# Fitting a minibinder to a DUF1844 protein

The site on this bacterial DUF1844 domain-containing protein posed a problem of mixed chemistry. Its helices exposed aromatic and aliphatic side chains, which generally prefer burial, among amides and charged groups, which need water or a polar partner. A binder had to cover the first kind without stranding the second.

Target sequence: MAEETPKQQAQATVYELILYAFNLLTGYAWQAMGYVVNPATGKTEVNLEEAKIAIDCADFLAGKLGDHVEPEVRKEVERVLRDLKLNYVSRSAEASKEA

Starting minibinder, 94 residues: LFDEIESEIEYLIEQMEKRLRRKRGGKDDDDDDDDDDEDIDELYSDLNVLRFYLTQVRLLKKIAKYFPPEAVNSQLSQILSYLSEMYKKLESSN

Co-folded model of the target and the binder:
């Protein structure tokens, strides 16, 4: 039996779950594009295939938010996606030139 | 804790934006002509990641009470590691 009350007492809606997943996927996308070190290796690592998957999934989830979140949140989510997509395109162009 | 991290990210963004303005539009004495494209690209990359983490911290603050602390702390740990690198970069530039 737990000795303490659960620290999490508020009930999440699907929209809080989406925001949590969005953070995970977009955080991984920056790592997979080589901007952020991989904590397991301590080095940057580029995997553009995984970056695209993470961005596409985050974009789909963000599309479900609509007016169920504050306009401020919606604007921030949209900005994060735009920045990721622009950087993905740039990284893909560099990779094509080097190949 | 979230407010402190948010303030640290905002500070770093401000510092990087000042450096970017100096390299792009300021009249510098002699360093402006060296390898500005490489430095400018790095500054844009740093700003992109910092702005993302600012959003991530703000979103985490709104939803943290709905999740176990371990889930929230995992995301915060990555942010804090990145901020540590940015402070080191800022200090070595001085």
């Amino acid at each position: 039996m737990a000795e303490e009350t659960p620290k999490q007492q508020a009930q999440a809606t699907v929209y809080e779950l989406i925001l949590y997943a969005f953070n995970l996927l977009t955080g991984y996308a920056w790592q997979a594009m080589g901007y952020v070190v991989n904590p397991a290796t301590g080095k940057t690592e580029v995997n553009l295939e995984e970056a695209k998957i993470a961005i596409d999934c985050a974009d789909f989830l963000a599309g479900k938010l609509g007016d169920h979140v504050e306009p401020e949140v919606r604007k921030e989510v949209e900005r994060v996606l735009r920045d990721l997509k622009l950087n993905y395109v740039s990284r893909s162009a560099e990779a094509s030139k080097e190949a | 804790l979230f407010d402190e991290i948010e303030s640290e990210i905002e500070y770093l963004i401000e510092q990087m934006e000042k450096r970017l303005r100096r390299k792009r539009g300021g009249k510098d004495d002699d360093d402006d002509d060296d390898d500005d494209d490489e430095d400018i690209d790095e500054l844009y990359s740093d700003l992109n990641v910092l702005r993302f983490y600012l959003t991530q911290v703000r979103l985490l603050k709104k939803i943290a009470k709905y999740f176990p602390p371990e889930a929230v702390n995992s995301q915060l740990s990555q942010i804090l590691s990145y901020l540590s690198e940015m402070y080191k970069k800022l200090e070595s530039s001085n």

All structures and outcomes here came from prediction, with no binding measured.

At the start, the binder's second helix ran from target W30 and Y35, past N23 and L19, to E16. Its R58 formed a salt bridge with target E76, while the following loop and third helix covered target Y20. Each variant was built on the running best and compared with it.

## F67I+Y82L

F67I+Y82L scored far below the starting design. The ring of binder F67 had lain against target E16, L17 and Y20, whereas isoleucine reached only Y20. Leucine at 82 lost the tyrosine's contact with target V36, and the binder's hydrogen bonds to R79 also disappeared. Shorter side chains probably covered these patches less well, though the two replacements could not be judged separately.

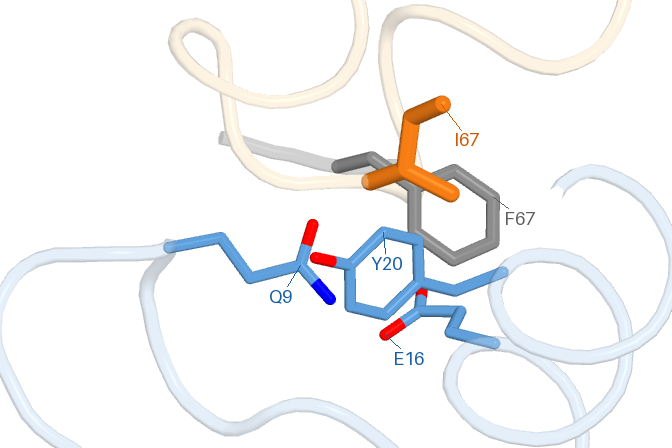
F67I near target Q9, E16 and Y20, with the old binder laid onto the new pose; old side chains are gray, new ones orange and target residues blue. Dashes in these pictures mark polar contacts in a single prediction; only those that persist from model to model count as bonds in the text.

## F52L+L59I

With F52L+L59I, the modelled interaction was essentially unchanged. Leucine at 52 retained target T26, W30 and V80 but lost G27. Isoleucine at 59 kept L19 and N23 while giving up F22 and V73. New hydrogen bonds from the binder's third helix to target Y20 may have offset the reduced packing. The starting design remained the running best.

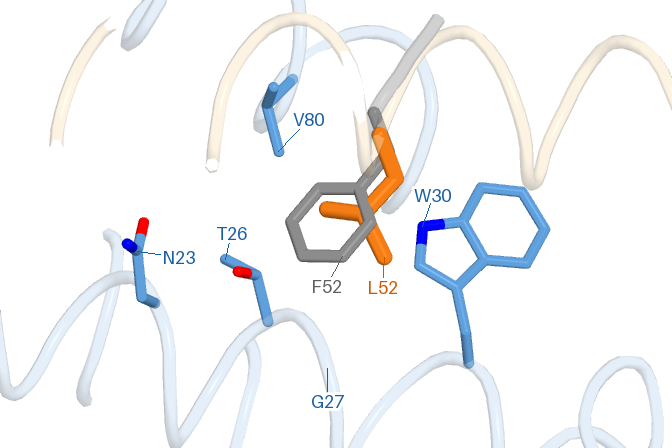
F52L beside target N23, T26, G27, W30 and V80.

## N48D+L59I

N48D+L59I scored above the starting design and became the running best. Binder N48 had touched only target W30; aspartate kept that contact, reached D83 and hydrogen-bonded to N87. A carboxylate is a good acceptor for an amide, which may have outweighed the like charge of D83. I59 lay against target L19, F22 and N23, without V73. Neither replacement was tested alone, so the gain belonged to the pair.

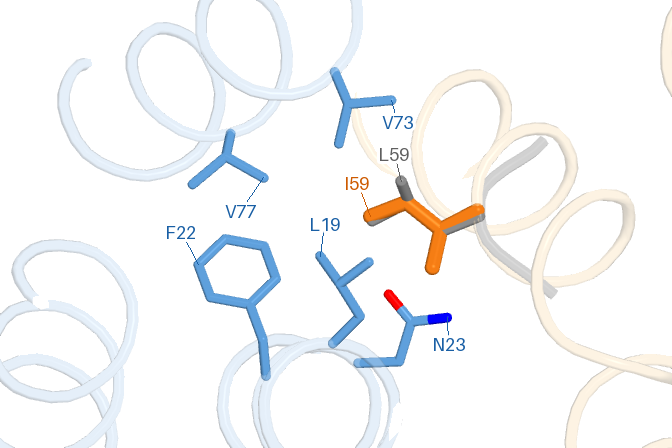
L59I among target L19, F22, N23, V73 and V77.

## F52S+Y66K

F52S+Y66K made no appreciable difference and was not kept. Serine gave up the phenylalanine's contacts with target T26 and G27, but still touched W30 and V80 and added a hydrogen bond to W30. Lysine at 66 lost the tyrosine's packing on target A10 and Q11 while forming a salt bridge with E16. At both positions, a polar interaction may have compensated for the missing ring.

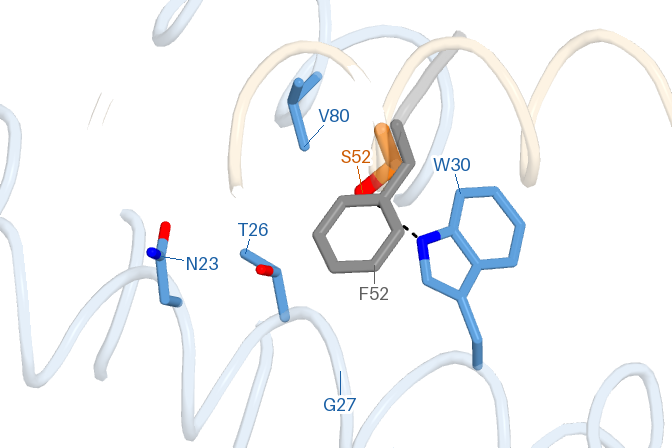
F52S with target N23, T26, G27, W30 and V80.

## R51K+L60V

The R51K+L60V variant scored level with the running best, which stayed in place. Binder position 51 only grazed target R79 as either arginine or lysine, and position 60 was equally marginal against N23 as leucine or valine. These conservative replacements apparently had little to disturb.

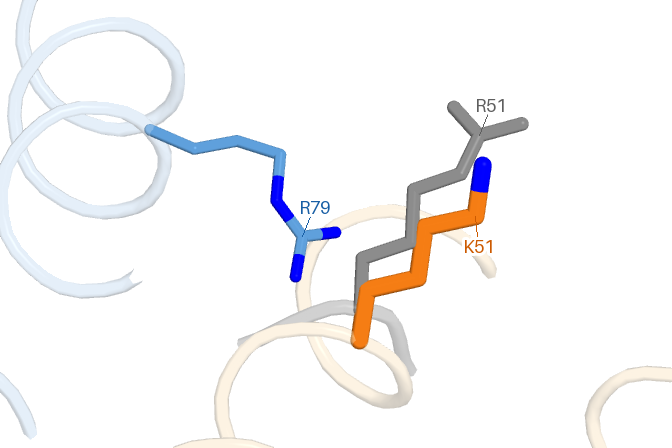
R51K next to target R79.

## F52L+A71F

F52L+A71F weakened the modelled interaction and was dropped. Leucine again lost target G27 while holding T26, W30 and V80. Phenylalanine at 71 rested on target Y20, as alanine had, and the residue gained a hydrogen bond through its backbone. The contacts did not explain the decline. F52L had appeared earlier in a neutral pair, which cast some suspicion on the bulky F71 without proving it responsible.

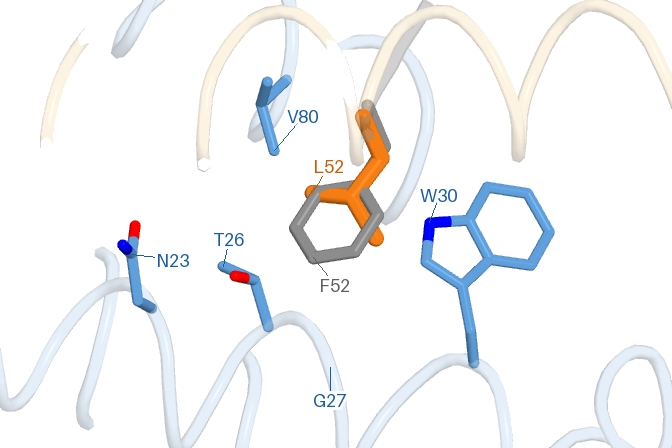
F52L facing target N23, T26, G27, W30 and V80.

## K65P+Y66F

After K65P+Y66F the modelled interaction held steady, as did the running best. Phenylalanine reproduced the tyrosine's packing on target A10, Q11, A12 and E16, suggesting that the hydroxyl was dispensable. Position 65 only brushed A10 before and after. Proline may have been tolerated because it fell near the end of the helix.

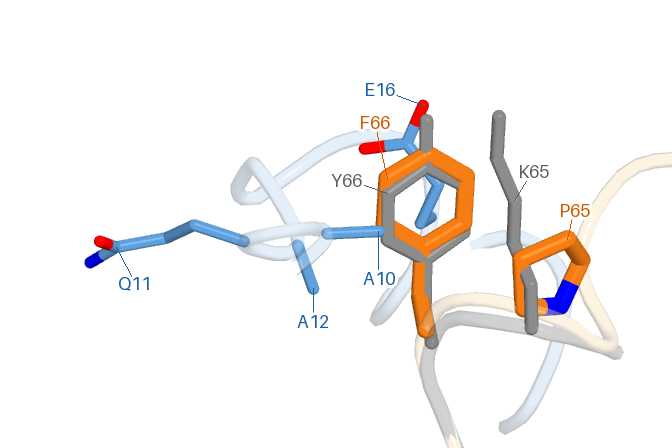
Y66F and K65P alongside target A10, Q11, A12 and E16.

## I59A+Y82I

I59A+Y82I fell far below the running best and was discarded. Binder I59 had covered target L19, F22 and N23, and Y82 had rested on V36. The variant could not be placed reliably on the target, so its contacts were unknown. Alanine plausibly left a gap in the middle of the interface, but this was also the second large decline to involve removing Y82.

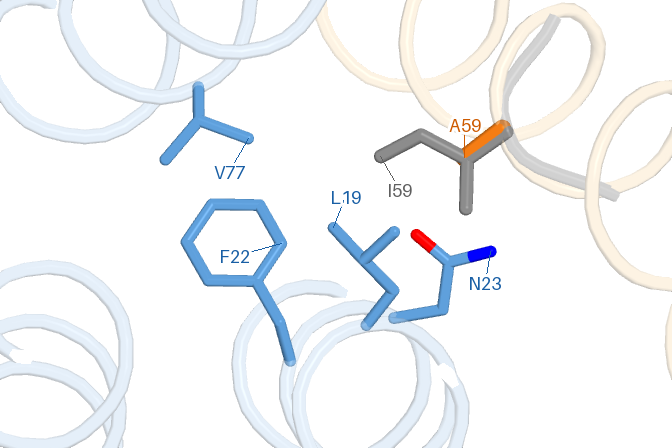
I59A near target L19, F22, N23 and V77, with the variant laid onto the earlier design's pose.

## D48T+A71L

D48T+A71L scored about the same as the running best and was not adopted. Threonine kept target W30, but lost both the hydrogen bond to N87 and the close approach to D83, perhaps an even trade. Leucine at 71 stayed on target Y20 and gained a backbone hydrogen bond to it. There seemed to be room for more than alanine, without an evident reward.

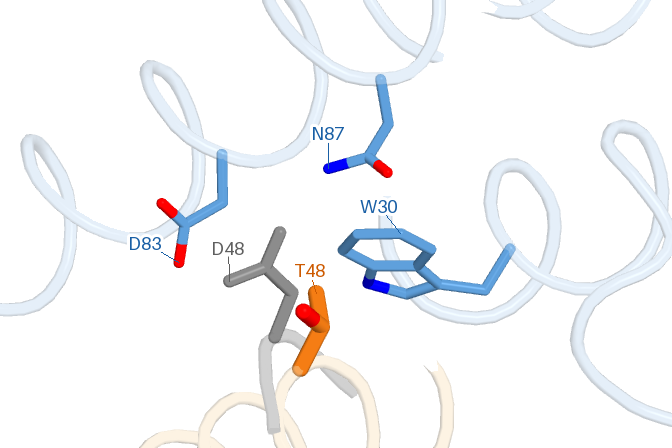
D48T beside target W30, D83 and N87.

## M16Y+F52S

The modelled interaction grew stronger with M16Y+F52S, which became the running best. Binder position 16, in the first helix, had no persistent target contact as methionine or tyrosine. S52 again exchanged packing on target T26 and G27 for a hydrogen bond to W30, while binder A71 and Q75 gained hydrogen bonds to Y20. F52S had been neutral alongside Y66K, so either that lysine had masked a benefit or the new tyrosine helped indirectly, perhaps through the binder's fold.

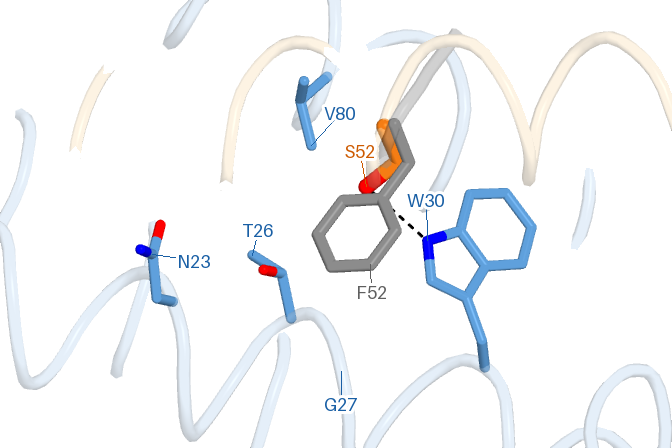
F52S against target N23, T26, G27, W30 and V80.

## I63M+K65Q

I63M+K65Q scored below the new running best and was set aside. Methionine touched the same target residues as isoleucine, E16, L19 and Y20, while position 65 remained at the fringe of the target's N-terminal loop. The contacts offered no clear cause. Possibly the flexible methionine fitted less snugly than the branched isoleucine.

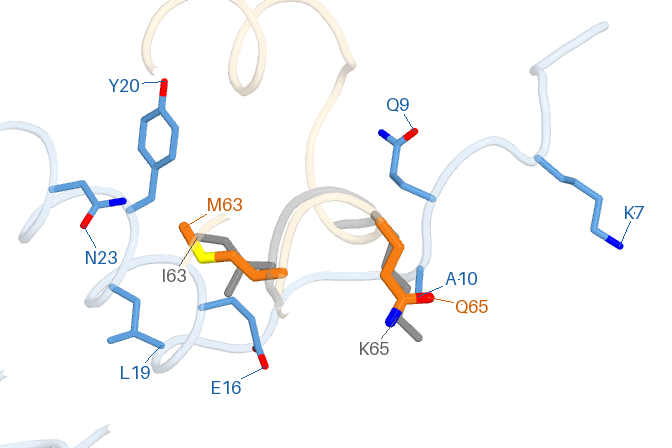
I63M and K65Q with target K7, Q9, A10, E16, L19, Y20 and N23.

## R51H+Y53K

R51H+Y53K left the modelled interaction much as it was and was not carried forward. Histidine packed against target R79 and hydrogen-bonded to it, where arginine had made no lasting contact. Lysine at 53 still skimmed target G27 but no longer V36. Hydrogen bonds to N23 and Y20 were lost elsewhere, which may have cancelled any local gain.

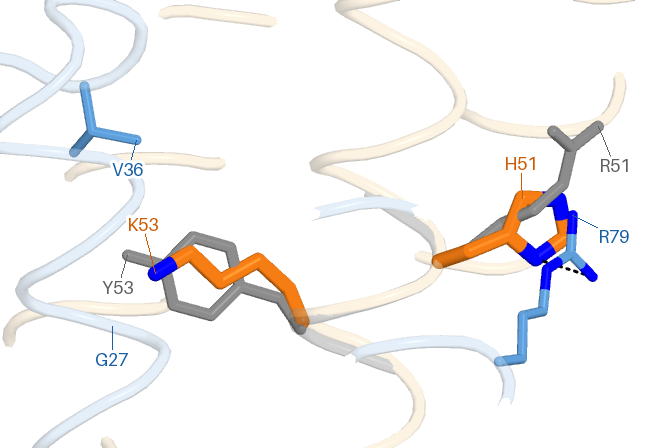
R51H and Y53K near target G27, V36 and R79.

## I59R+P69L

With I59R+P69L, the modelled interaction became much weaker, and the variant was dropped. Arginine left target L19 and N23 for V80 and a salt bridge with E76. The pose shifted, costing binder T55 its hydrogen bond to E76 and Q56 its bond to the N23 backbone. Leucine at 69 lost only the proline's glancing contact with target Q8. A long, charged side chain probably could not occupy the largely nonpolar seat at 59, although removing proline may also have altered the third helix.

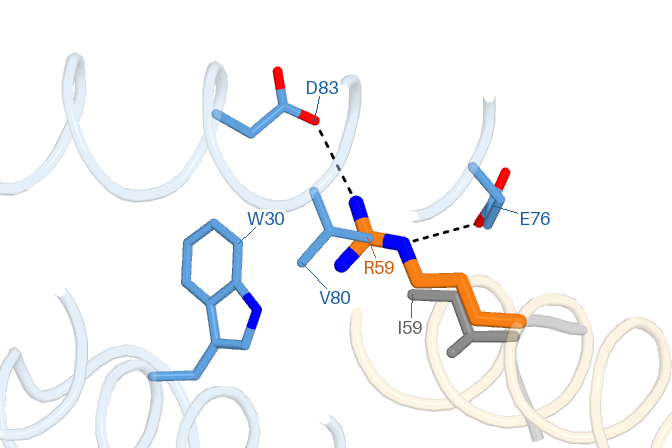
I59R with target W30, E76, V80 and D83, the old binder laid onto the new pose.

## D48K+Y53E

D48K+Y53E scored on a par with the running best and did not replace it. Lysine kept the contacts with target W30 and D83 and the hydrogen bond to N87, while removing the like-charge pairing. Glutamate at 53 lost the tyrosine's faint contacts with G27 and V36. Unless the two effects cancelled, the sign of the charge at 48 mattered little.

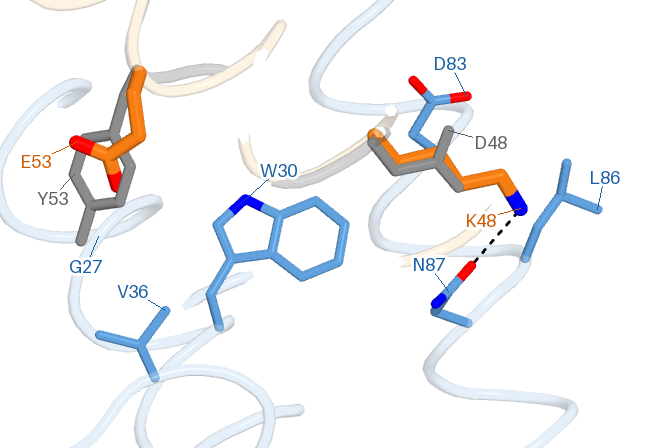
D48K and Y53E among target G27, W30, V36, D83, L86 and N87.

## S52G+I63V

S52G+I63V gave a weaker modelled interaction and was not kept. Glycine lost the hydrogen bond to target W30 and scarcely reached W30 or V80; it also tends to destabilize helices. Valine, a carbon shorter than isoleucine, held target E16 and L19 but lost Y20, as did binder A71. Either loss could have accounted for the result.

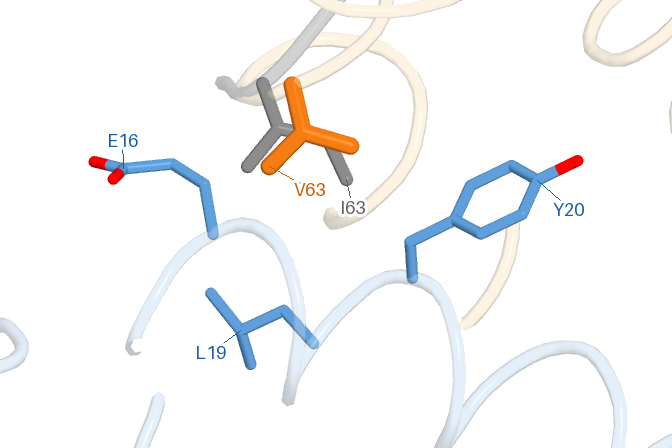
I63V beside target E16, L19 and Y20.

## L60S+Y66D

L60S+Y66D came in below the running best, which was retained. Serine at 60 gained a hydrogen bond to target N23, but binder Q75 lost its bonds to N23 and Y20. Aspartate at 66 gave up target A10 and Q11 and put a negative charge beside E16. Since phenylalanine and lysine had appeared there in neutral variants, repulsion was a plausible contributor.

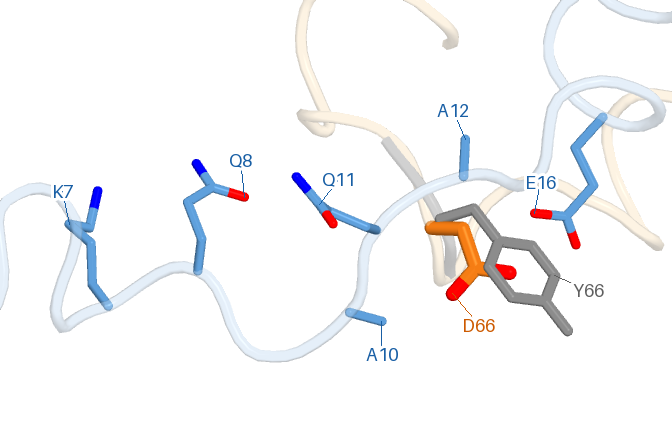
Y66D near target K7, Q8, A10, Q11, A12 and E16.

## What the predictions favored

The best design overall carried M16Y+N48D+F52S+L59I. It scored above the start, and its interface was predicted with confidence.

Final sequence: LFDEIESEIEYLIEQYEKRLRRKRGGKDDDDDDDDDDEDIDELYSDLDVLRSYLTQVRILKKIAKYFPPEAVNSQLSQILSYLSEMYKKLESSN

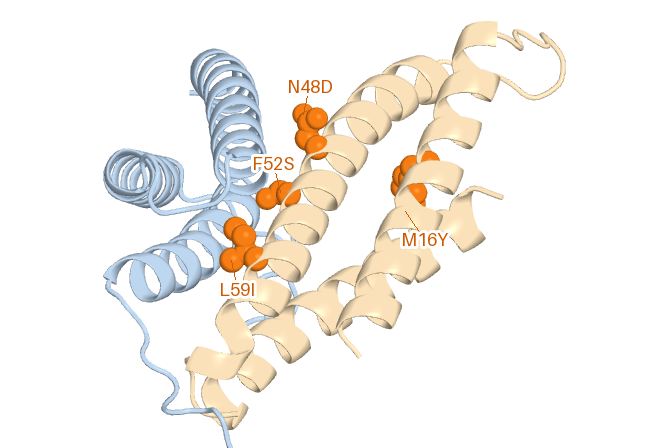
The final complex, with the target pale blue, the binder pale orange and side chains that differ from the start shown as orange spheres.

Because replacements came in pairs, the preferences at single positions remained inferences. The predictions favored a nonpolar core, with leucine or isoleucine at binder 59 against target L19, isoleucine at 63 against L19 and Y20, and the rings of F67 on L17 and Y20 and of Y82 on V36. Around it, binder Q56 and Q75 hydrogen-bonded to target N23, while T55 and R58 engaged E76.

Near target W30, position 52 accepted either a hydrophobic side chain or a hydrogen-bonding serine, and 48 tolerated polar residues of either charge. Position 66 suited an aromatic ring or a lysine facing target E16. The modelled interaction weakened in variants with alanine or arginine at 59, methionine or valine at 63, glycine at 52, aspartate at 66 or phenylalanine at 71, and in those that removed the ring at 67 or 82.